A binder for this site has to cover greasy side chains on a β-sheet edge and a neighbouring helix while accommodating the exposed backbone groups and charged residues among them. The site belongs to a Paenibacillus protein containing a HicB-like antitoxin domain, and the binder is an 82-residue minibinder. Every structure and binding outcome here is computed, and none comes from an assay.

Target sequence: MLAAPLNTTNFLKGMMIMTALKLQILFEEDKAEGNVSAYIPVFRLGVLGDTLEEARANAIDLVQAELEIAKQQGRAIPKDTAIIETICFDDVVAQK

Starting binder: GVKVYPFRYLGMRFVTVRATITLPDGSTRFGNAVFPADVTDPEEVVREMREALFPDMPVTPEEEAILEDLAREVLAEIRRAQ

The predicted pose of the binder on its target:
């Protein structure tokens, strides 16, 4: 019969799981230049934007281009091994 | 075609190059690479673009010629972005 599969919701969840990707993007503001850099450690690629929002959008577009390249080449996406930590160093600001 | 996107990392200036080429069989390949903003050596650009467009693959003489033309286009675009 022409009925859709009974598990259409499960099929869509499977596709969403296959497309779920987490990676880190490092943004650096340069107020003197009036722009924001975005760097993507897993791909070692970067872009600029005039604002944080634009840099983020440009970085997302760049990631999407990389995913299309991986699909074209039949390659797995590399694992993002970047770790970003905030470490507090107390006495650094104690000065005269 | 070639698009160039400057950025900064660790206080240094780089460019991201997004390249699209058409192969002799009519198919399209895409590749991205990063260079220091001051790159000048065309052989370095050929090496990096080859890896980006043909990773772990042999390259035919026709594809090598395409890469050499691409490298000149990439260097020209980087200089314009300066």
């Amino acid at each position: 019969m022409l009925a859709a599969p009974l598990n259409t919701t499960n099929f869509l969840k499977g596709m969403m799981i296959m497309t779920a990707l987490k990676l880190q993007i490092l943004f650096e503001e340069d107020k003197a230049e009036g722009n924001v850099s975005a760097y993507i450690p897993v791909f070692r690629l970067g872009v600029l934007g005039d604002t944080l929002e634009e840099a983020r959008a440009n970085a997302i577009d760049l990631v999407q281009a990389e995913l299309e390249i991986a699909k074209q080449q039949g390659r797995a996406i590399p694992k993002d091994t970047a770790i970003i930590e905030t470490i507090c160093f107390d006495d650094v600001v104690a000065q005269k | 075609g070639v698009k160039v996107y400057p950025f900064r990392y660790l206080g240094m200036r780089f460019v991201t190059v997004r390249a699209t080429i058409t192969l002799p069989d009519g198919s399209t390949r895409f590749g991205n690479a990063v260079f220091p903003a001051d790159v000048t050596d065309p052989e370095e650009v050929v090496r990096e673009m080859r890896e980006a467009l043909f990773p772990d693959m042999p390259v035919t003489p026709e594809e090598e010629a395409i890469l050499e033309d691409l490298a000149r286009e990439v260097l020209a675009e980087i200089r314009r972005a300066q």

Each design makes one substitution in the parent, meaning the best binder so far, and is compared with it.

The first design, N32Q, lengthens a side chain on binder strand 3, where N32 rests against target L45 and hydrogen bonds to E66. With N32Q applied, predicted binding is greatly enhanced, and this design becomes the parent. Q32 keeps both partners, reaches target I69 and adds a hydrogen bond to the backbone of L62. The extra methylene probably lets the amide settle further into the target helix, outweighing the loss of packing between binder Y9 and target L26 and between binder R18 and target L62.

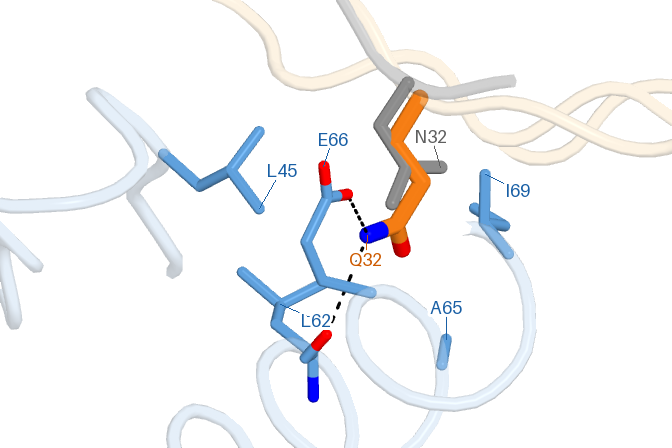
N32Q beside target L45, L62, A65, E66 and I69, with the old side chain gray, the new one orange and target residues blue. Throughout, dashed lines are the polar contacts of just the one model drawn; the text follows the consensus of the predictions, so the two can differ.

D56Q removes the charge from a binder loop residue that forms a salt bridge with target R75. Set against the parent, the variant is about equal in predicted binding and is not carried forward. Q56 finds no lasting partner, which suggests that the bridge adds little, as is common for ion pairs exposed to water.

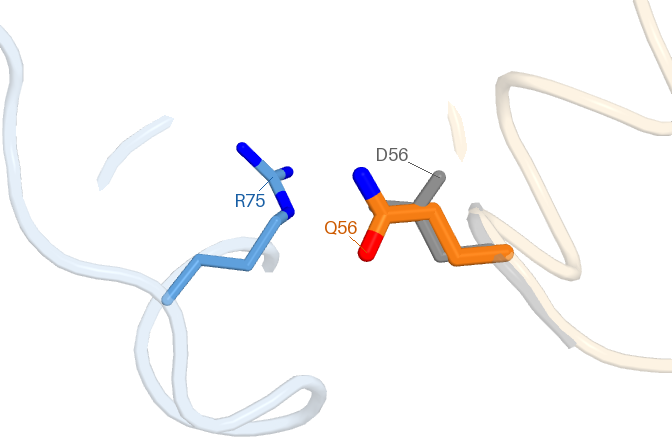
D56Q with target R75.

Y9M puts a flexible chain on binder strand 1 in place of a ring that lies against target Y39. Once it is introduced, the modelled interaction weakens sharply. M9 touches target L26, E28, S37 and Y39, and binder L10 gains a backbone hydrogen bond to target E28, but the backbone pairing of binder P6 with target L48 disappears. The strand may shift to accommodate methionine, at a cost that the added contacts do not repay.

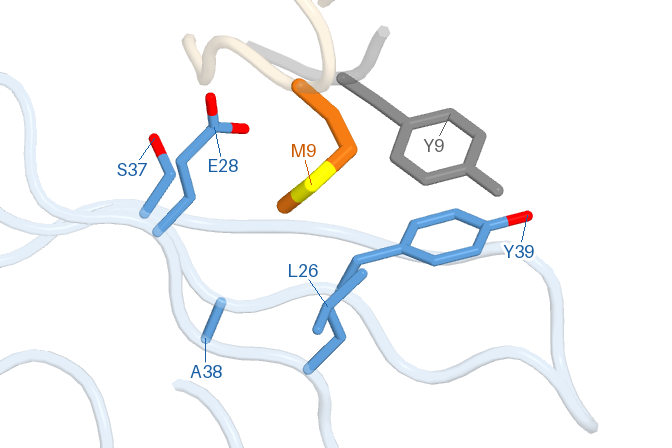
Y9M with target L26, E28, S37, A38 and Y39.

F7T places a small polar residue on the same strand, where F7 covers target Y39, G46 and V47. The prediction is that it renders the binder far less potent at binding. The complex cannot be modelled reliably, so no new contacts can be assigned. Glycine has no side chain, and the ring plausibly fills a hollow over target G46 that threonine would leave open.

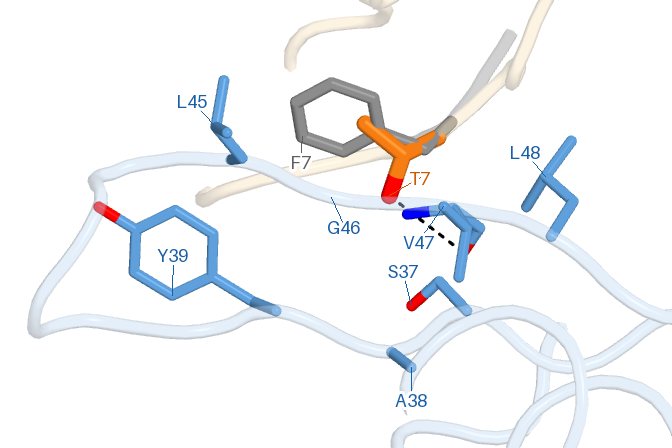
F7T with target S37 to Y39 and L45 to L48.

D56A trims the binder aspartate that pairs with target R75 to a methyl group. Predicted affinity is roughly retained, and the parent stands. Like glutamine, alanine makes no persistent contact with the target, adding to the case that this salt bridge is dispensable.

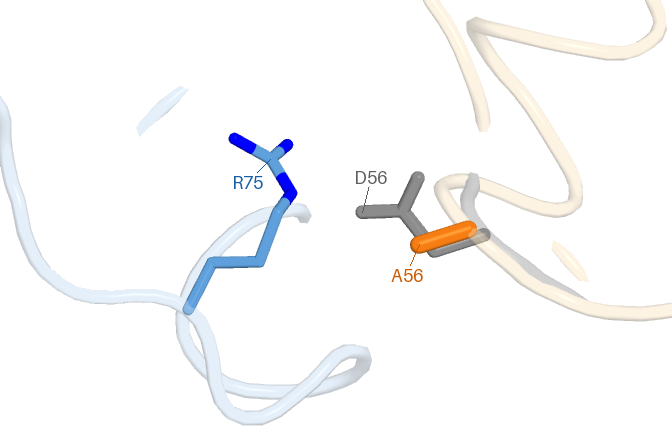
D56A with target R75.

F7Q replaces the binder ring over target Y39, G46 and V47 with a flexible amide. If you make this substitution, predicted binding goes down steeply. Again there is no trustworthy placement of the binder. Glutamine reaches further than threonine, so length alone seems unable to replace a flat, nonpolar face.

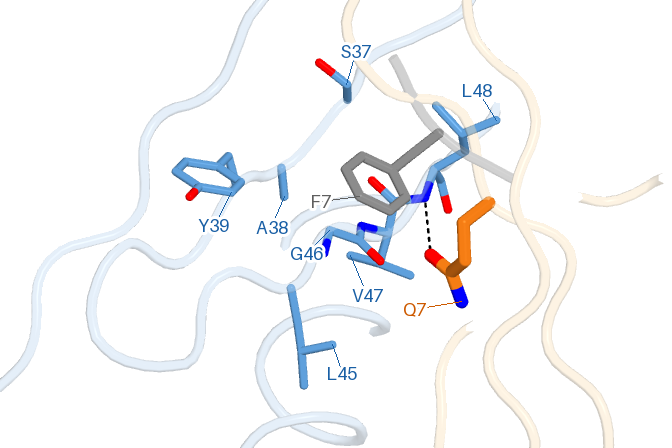
F7Q with target S37 to Y39 and L45 to L48.

R18L puts a hydrophobic residue on binder strand 2, where R18 forms a salt bridge with target D61 and hydrogen bonds to its backbone. With R18L applied, binding is expected to be greatly reduced. L18 only grazes target I69, and binder Q32 loses its hydrogen bond to the target L62 backbone. Leucine cannot pair with a carboxylate, and the disturbance appears to spread to the adjacent strand.

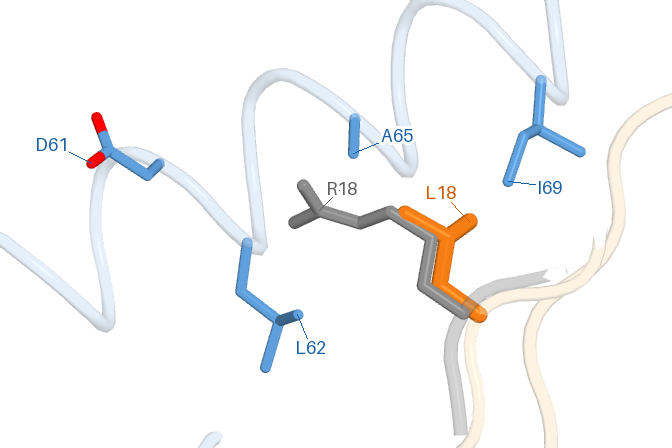
R18L with target D61, L62, A65 and I69.

T28Q alters a residue on binder strand 3 that makes a backbone hydrogen bond to target Q72. Compared with the parent, its computed binding is essentially indistinguishable, so T28 stays. Q28 makes the same bond, as one might expect of a contact that does not use the binder side chain.

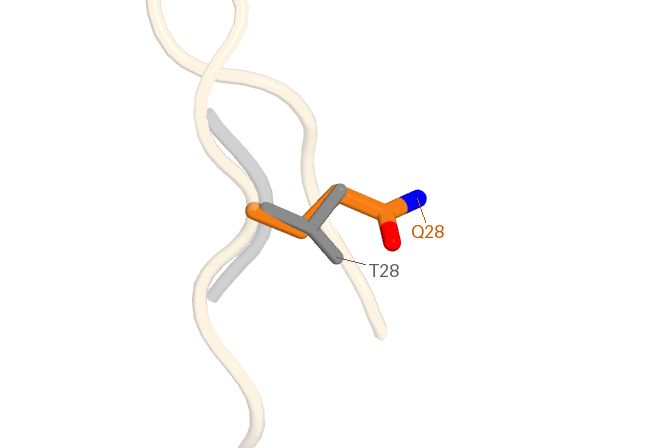
T28Q, with no target residue near enough to be drawn.

R18Q offers a neutral but polar replacement for the binder arginine that engages target D61. Once it is introduced, the predicted interaction weakens. Q18 makes only glancing contact with target L62 and A65. Binder F30 trades packing against target Q72 for A65, and binder T28 loses its bond to Q72. The penalty is smaller than with leucine, perhaps because an amide is better tolerated near an acid, though it cannot supply the salt bridge.

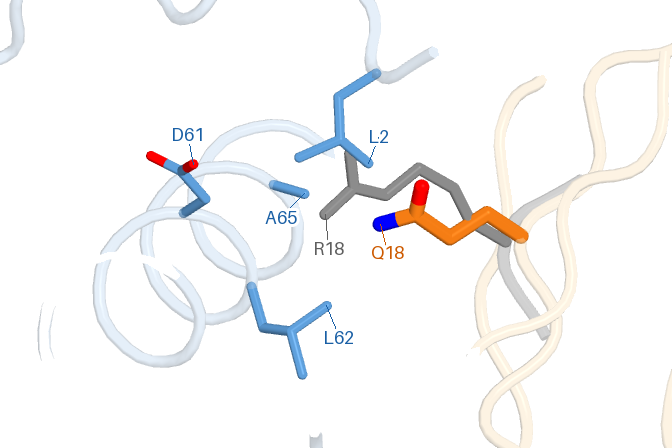
R18Q with target L2, D61, L62 and A65.

Y9F removes only the hydroxyl from the binder ring lying against target Y39. This is predicted to leave the binder about equally potent at binding, and Y9 is kept. F9 still meets Y39, although binder T28 and F30 lose their backbone hydrogen bonds to target Q72. Read alongside Y9M, the result suggests that the ring matters at position 9, while the hydroxyl and those Q72 bonds contribute little.

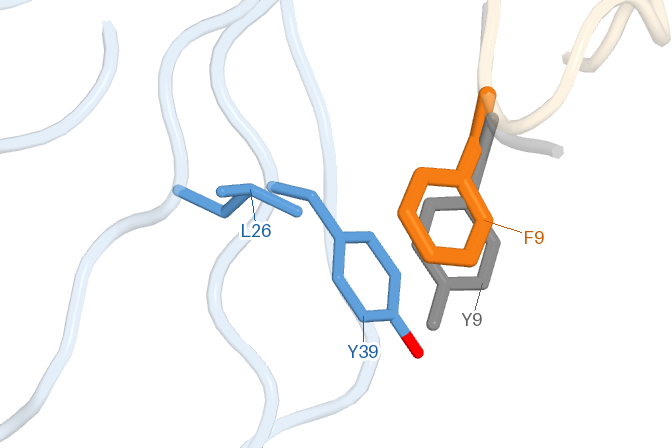
Y9F with target L26 and Y39.

R13K exchanges one positive residue for another on binder strand 2, where R13 has no regular partner on the target. Computed affinity is about the same, and the parent is unchanged. K13 has no steady partner either, so the interface probably senses little difference.

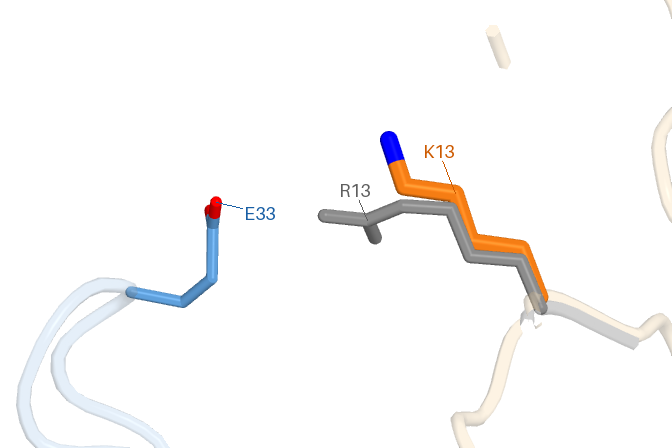
R13K with target E33.

F7V puts a small, branched hydrophobic residue in place of the binder ring covering target Y39, G46 and V47. Make this substitution and predicted binding goes far down, with no dependable model of the complex. Valine is nonpolar and well suited to strands, so the likely shortfall is in size and shape.

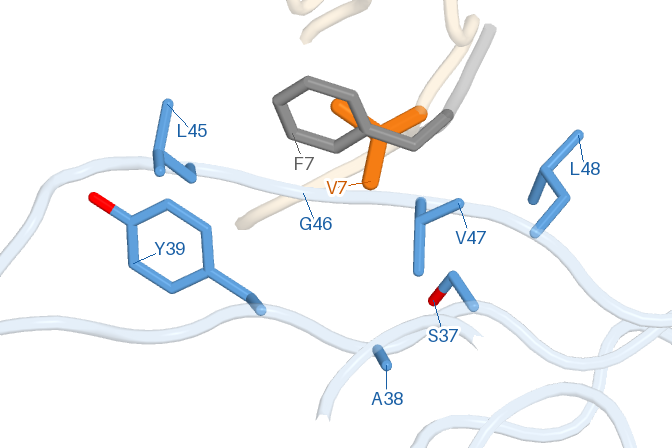
F7V with target S37 to Y39 and L45 to L48.

Y5M replaces a ring on binder strand 1 that sits against target V47 and L62. With Y5M applied, modelled binding is enhanced, and the parent now carries Y5M+N32Q. M5 touches the same residues, while binder Y9 regains target L26 and binder T16 loses its packing against target L62. A flexible thioether may fit this aliphatic patch better than a rigid phenol, though the contacts alone do not explain the gain.

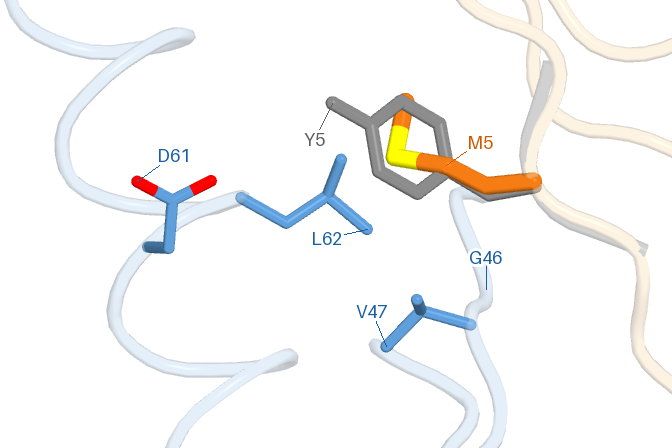
Y5M with target G46, V47, D61 and L62.

R18V shortens the binder arginine, which still forms its salt bridge with target D61. Set against the new parent, the variant is far inferior in predicted binding. Its bound position is too uncertain to describe, but valine has neither the reach nor the charge to pair with D61, which is the probable cause.

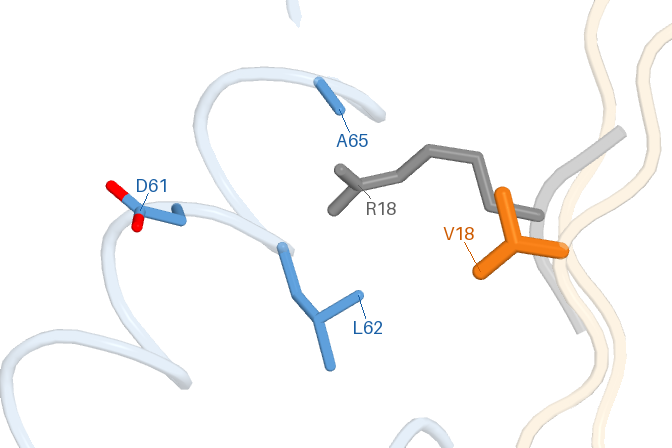
R18V with target D61, L62 and A65.

R18L, now made in the Y5M+N32Q parent, removes the same bridge to target D61. Once it is introduced, the computed interaction weakens severely, and this time no reliable bound arrangement emerges. The gain at binder position 5 apparently does not relieve the need for a partner to D61.

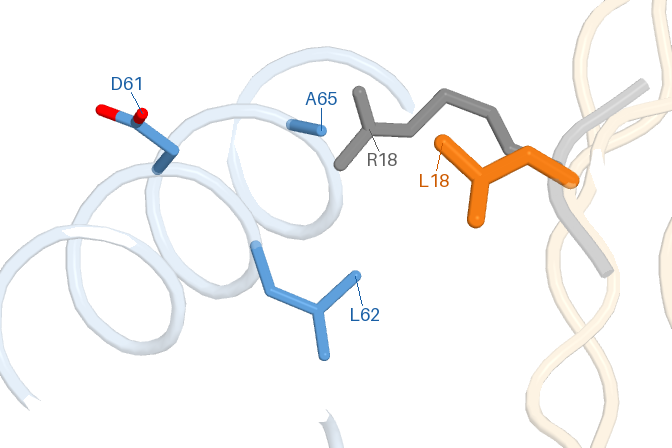
R18L with target D61, L62 and A65.

F7Y adds a hydroxyl to the binder ring over target Y39, G46 and V47. It is expected to render the binder less potent at binding than the parent. Y7 keeps G46 and V47 but loses Y39, possibly because the ring must move to make room for the hydroxyl. The loss is milder than with threonine, glutamine or valine, consistent with a site that prefers an aromatic ring with a nonpolar tip.

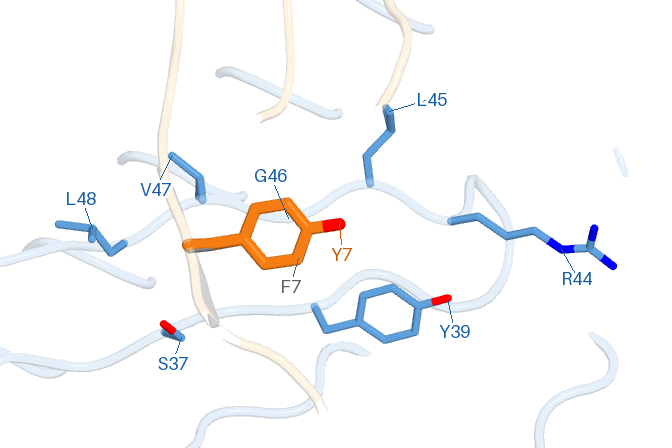
F7Y with target S37, Y39 and R44 to L48.

F30M changes a residue on binder strand 3 that leans on target I69 and Q72 and makes a backbone hydrogen bond to Q72. Predicted affinity improves over the parent, and the substitution is kept. M30 gives up Q72 and lies along target A65, E68 and I69, while binder Y9 again loses target L26. An unbranched chain probably follows this helix surface more closely than the ring does.

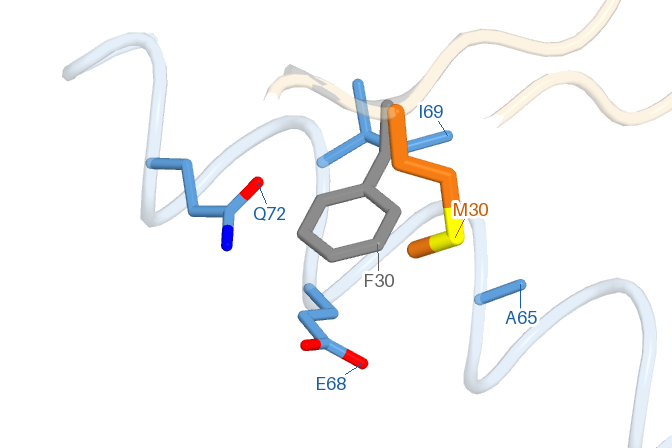
F30M with target A65, E68, I69 and Q72.

The best design overall is Y5M+F30M+N32Q, which has a confidently modelled interface and is predicted to bind far better than the start.

Final binder: GVKVMPFRYLGMRFVTVRATITLPDGSTRMGQAVFPADVTDPEEVVREMREALFPDMPVTPEEEAILEDLAREVLAEIRRAQ

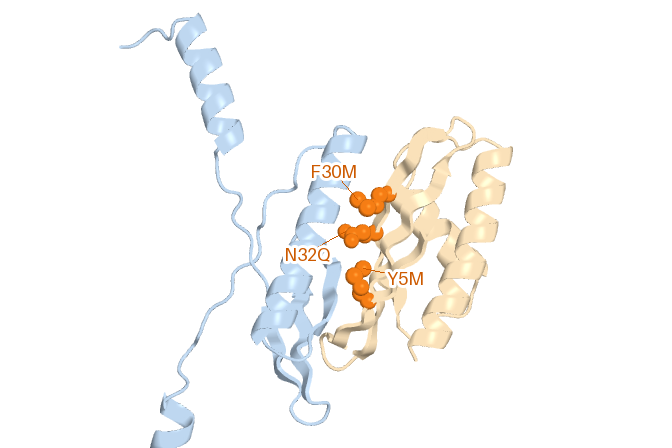
The whole final complex, with the target pale blue, the binder pale orange and the side chains changed by Y5M+F30M+N32Q as orange spheres.

Along the target sheet, the predictions favor a binder strand that pairs its P6 backbone with target L48 and presents phenylalanine at position 7 to target Y39, G46 and V47. They also favor tyrosine or phenylalanine at position 9 against target Y39, and methionine at position 5 against target V47 and L62. Along the target helix, they favor binder R18 for the salt bridge to D61, binder M30 across A65, E68 and I69, and binder Q32 for hydrogen bonds to E66 and the L62 backbone. Binder R8, T16, V34, A52 and P55 also touch the target, but their preferences are untested.

Binder positions 13, 28 and 56 tolerate the substitutions tried without predicted gain. The changes to avoid are smaller or more polar residues at position 7, methionine at position 9, and neutral residues at position 18, especially hydrophobic ones. Overall, the predictions favor rings beside target Y39, flexible nonpolar chains against the aliphatic patches around L62 and I69, and polar side chains long enough to reach the acids of the helix.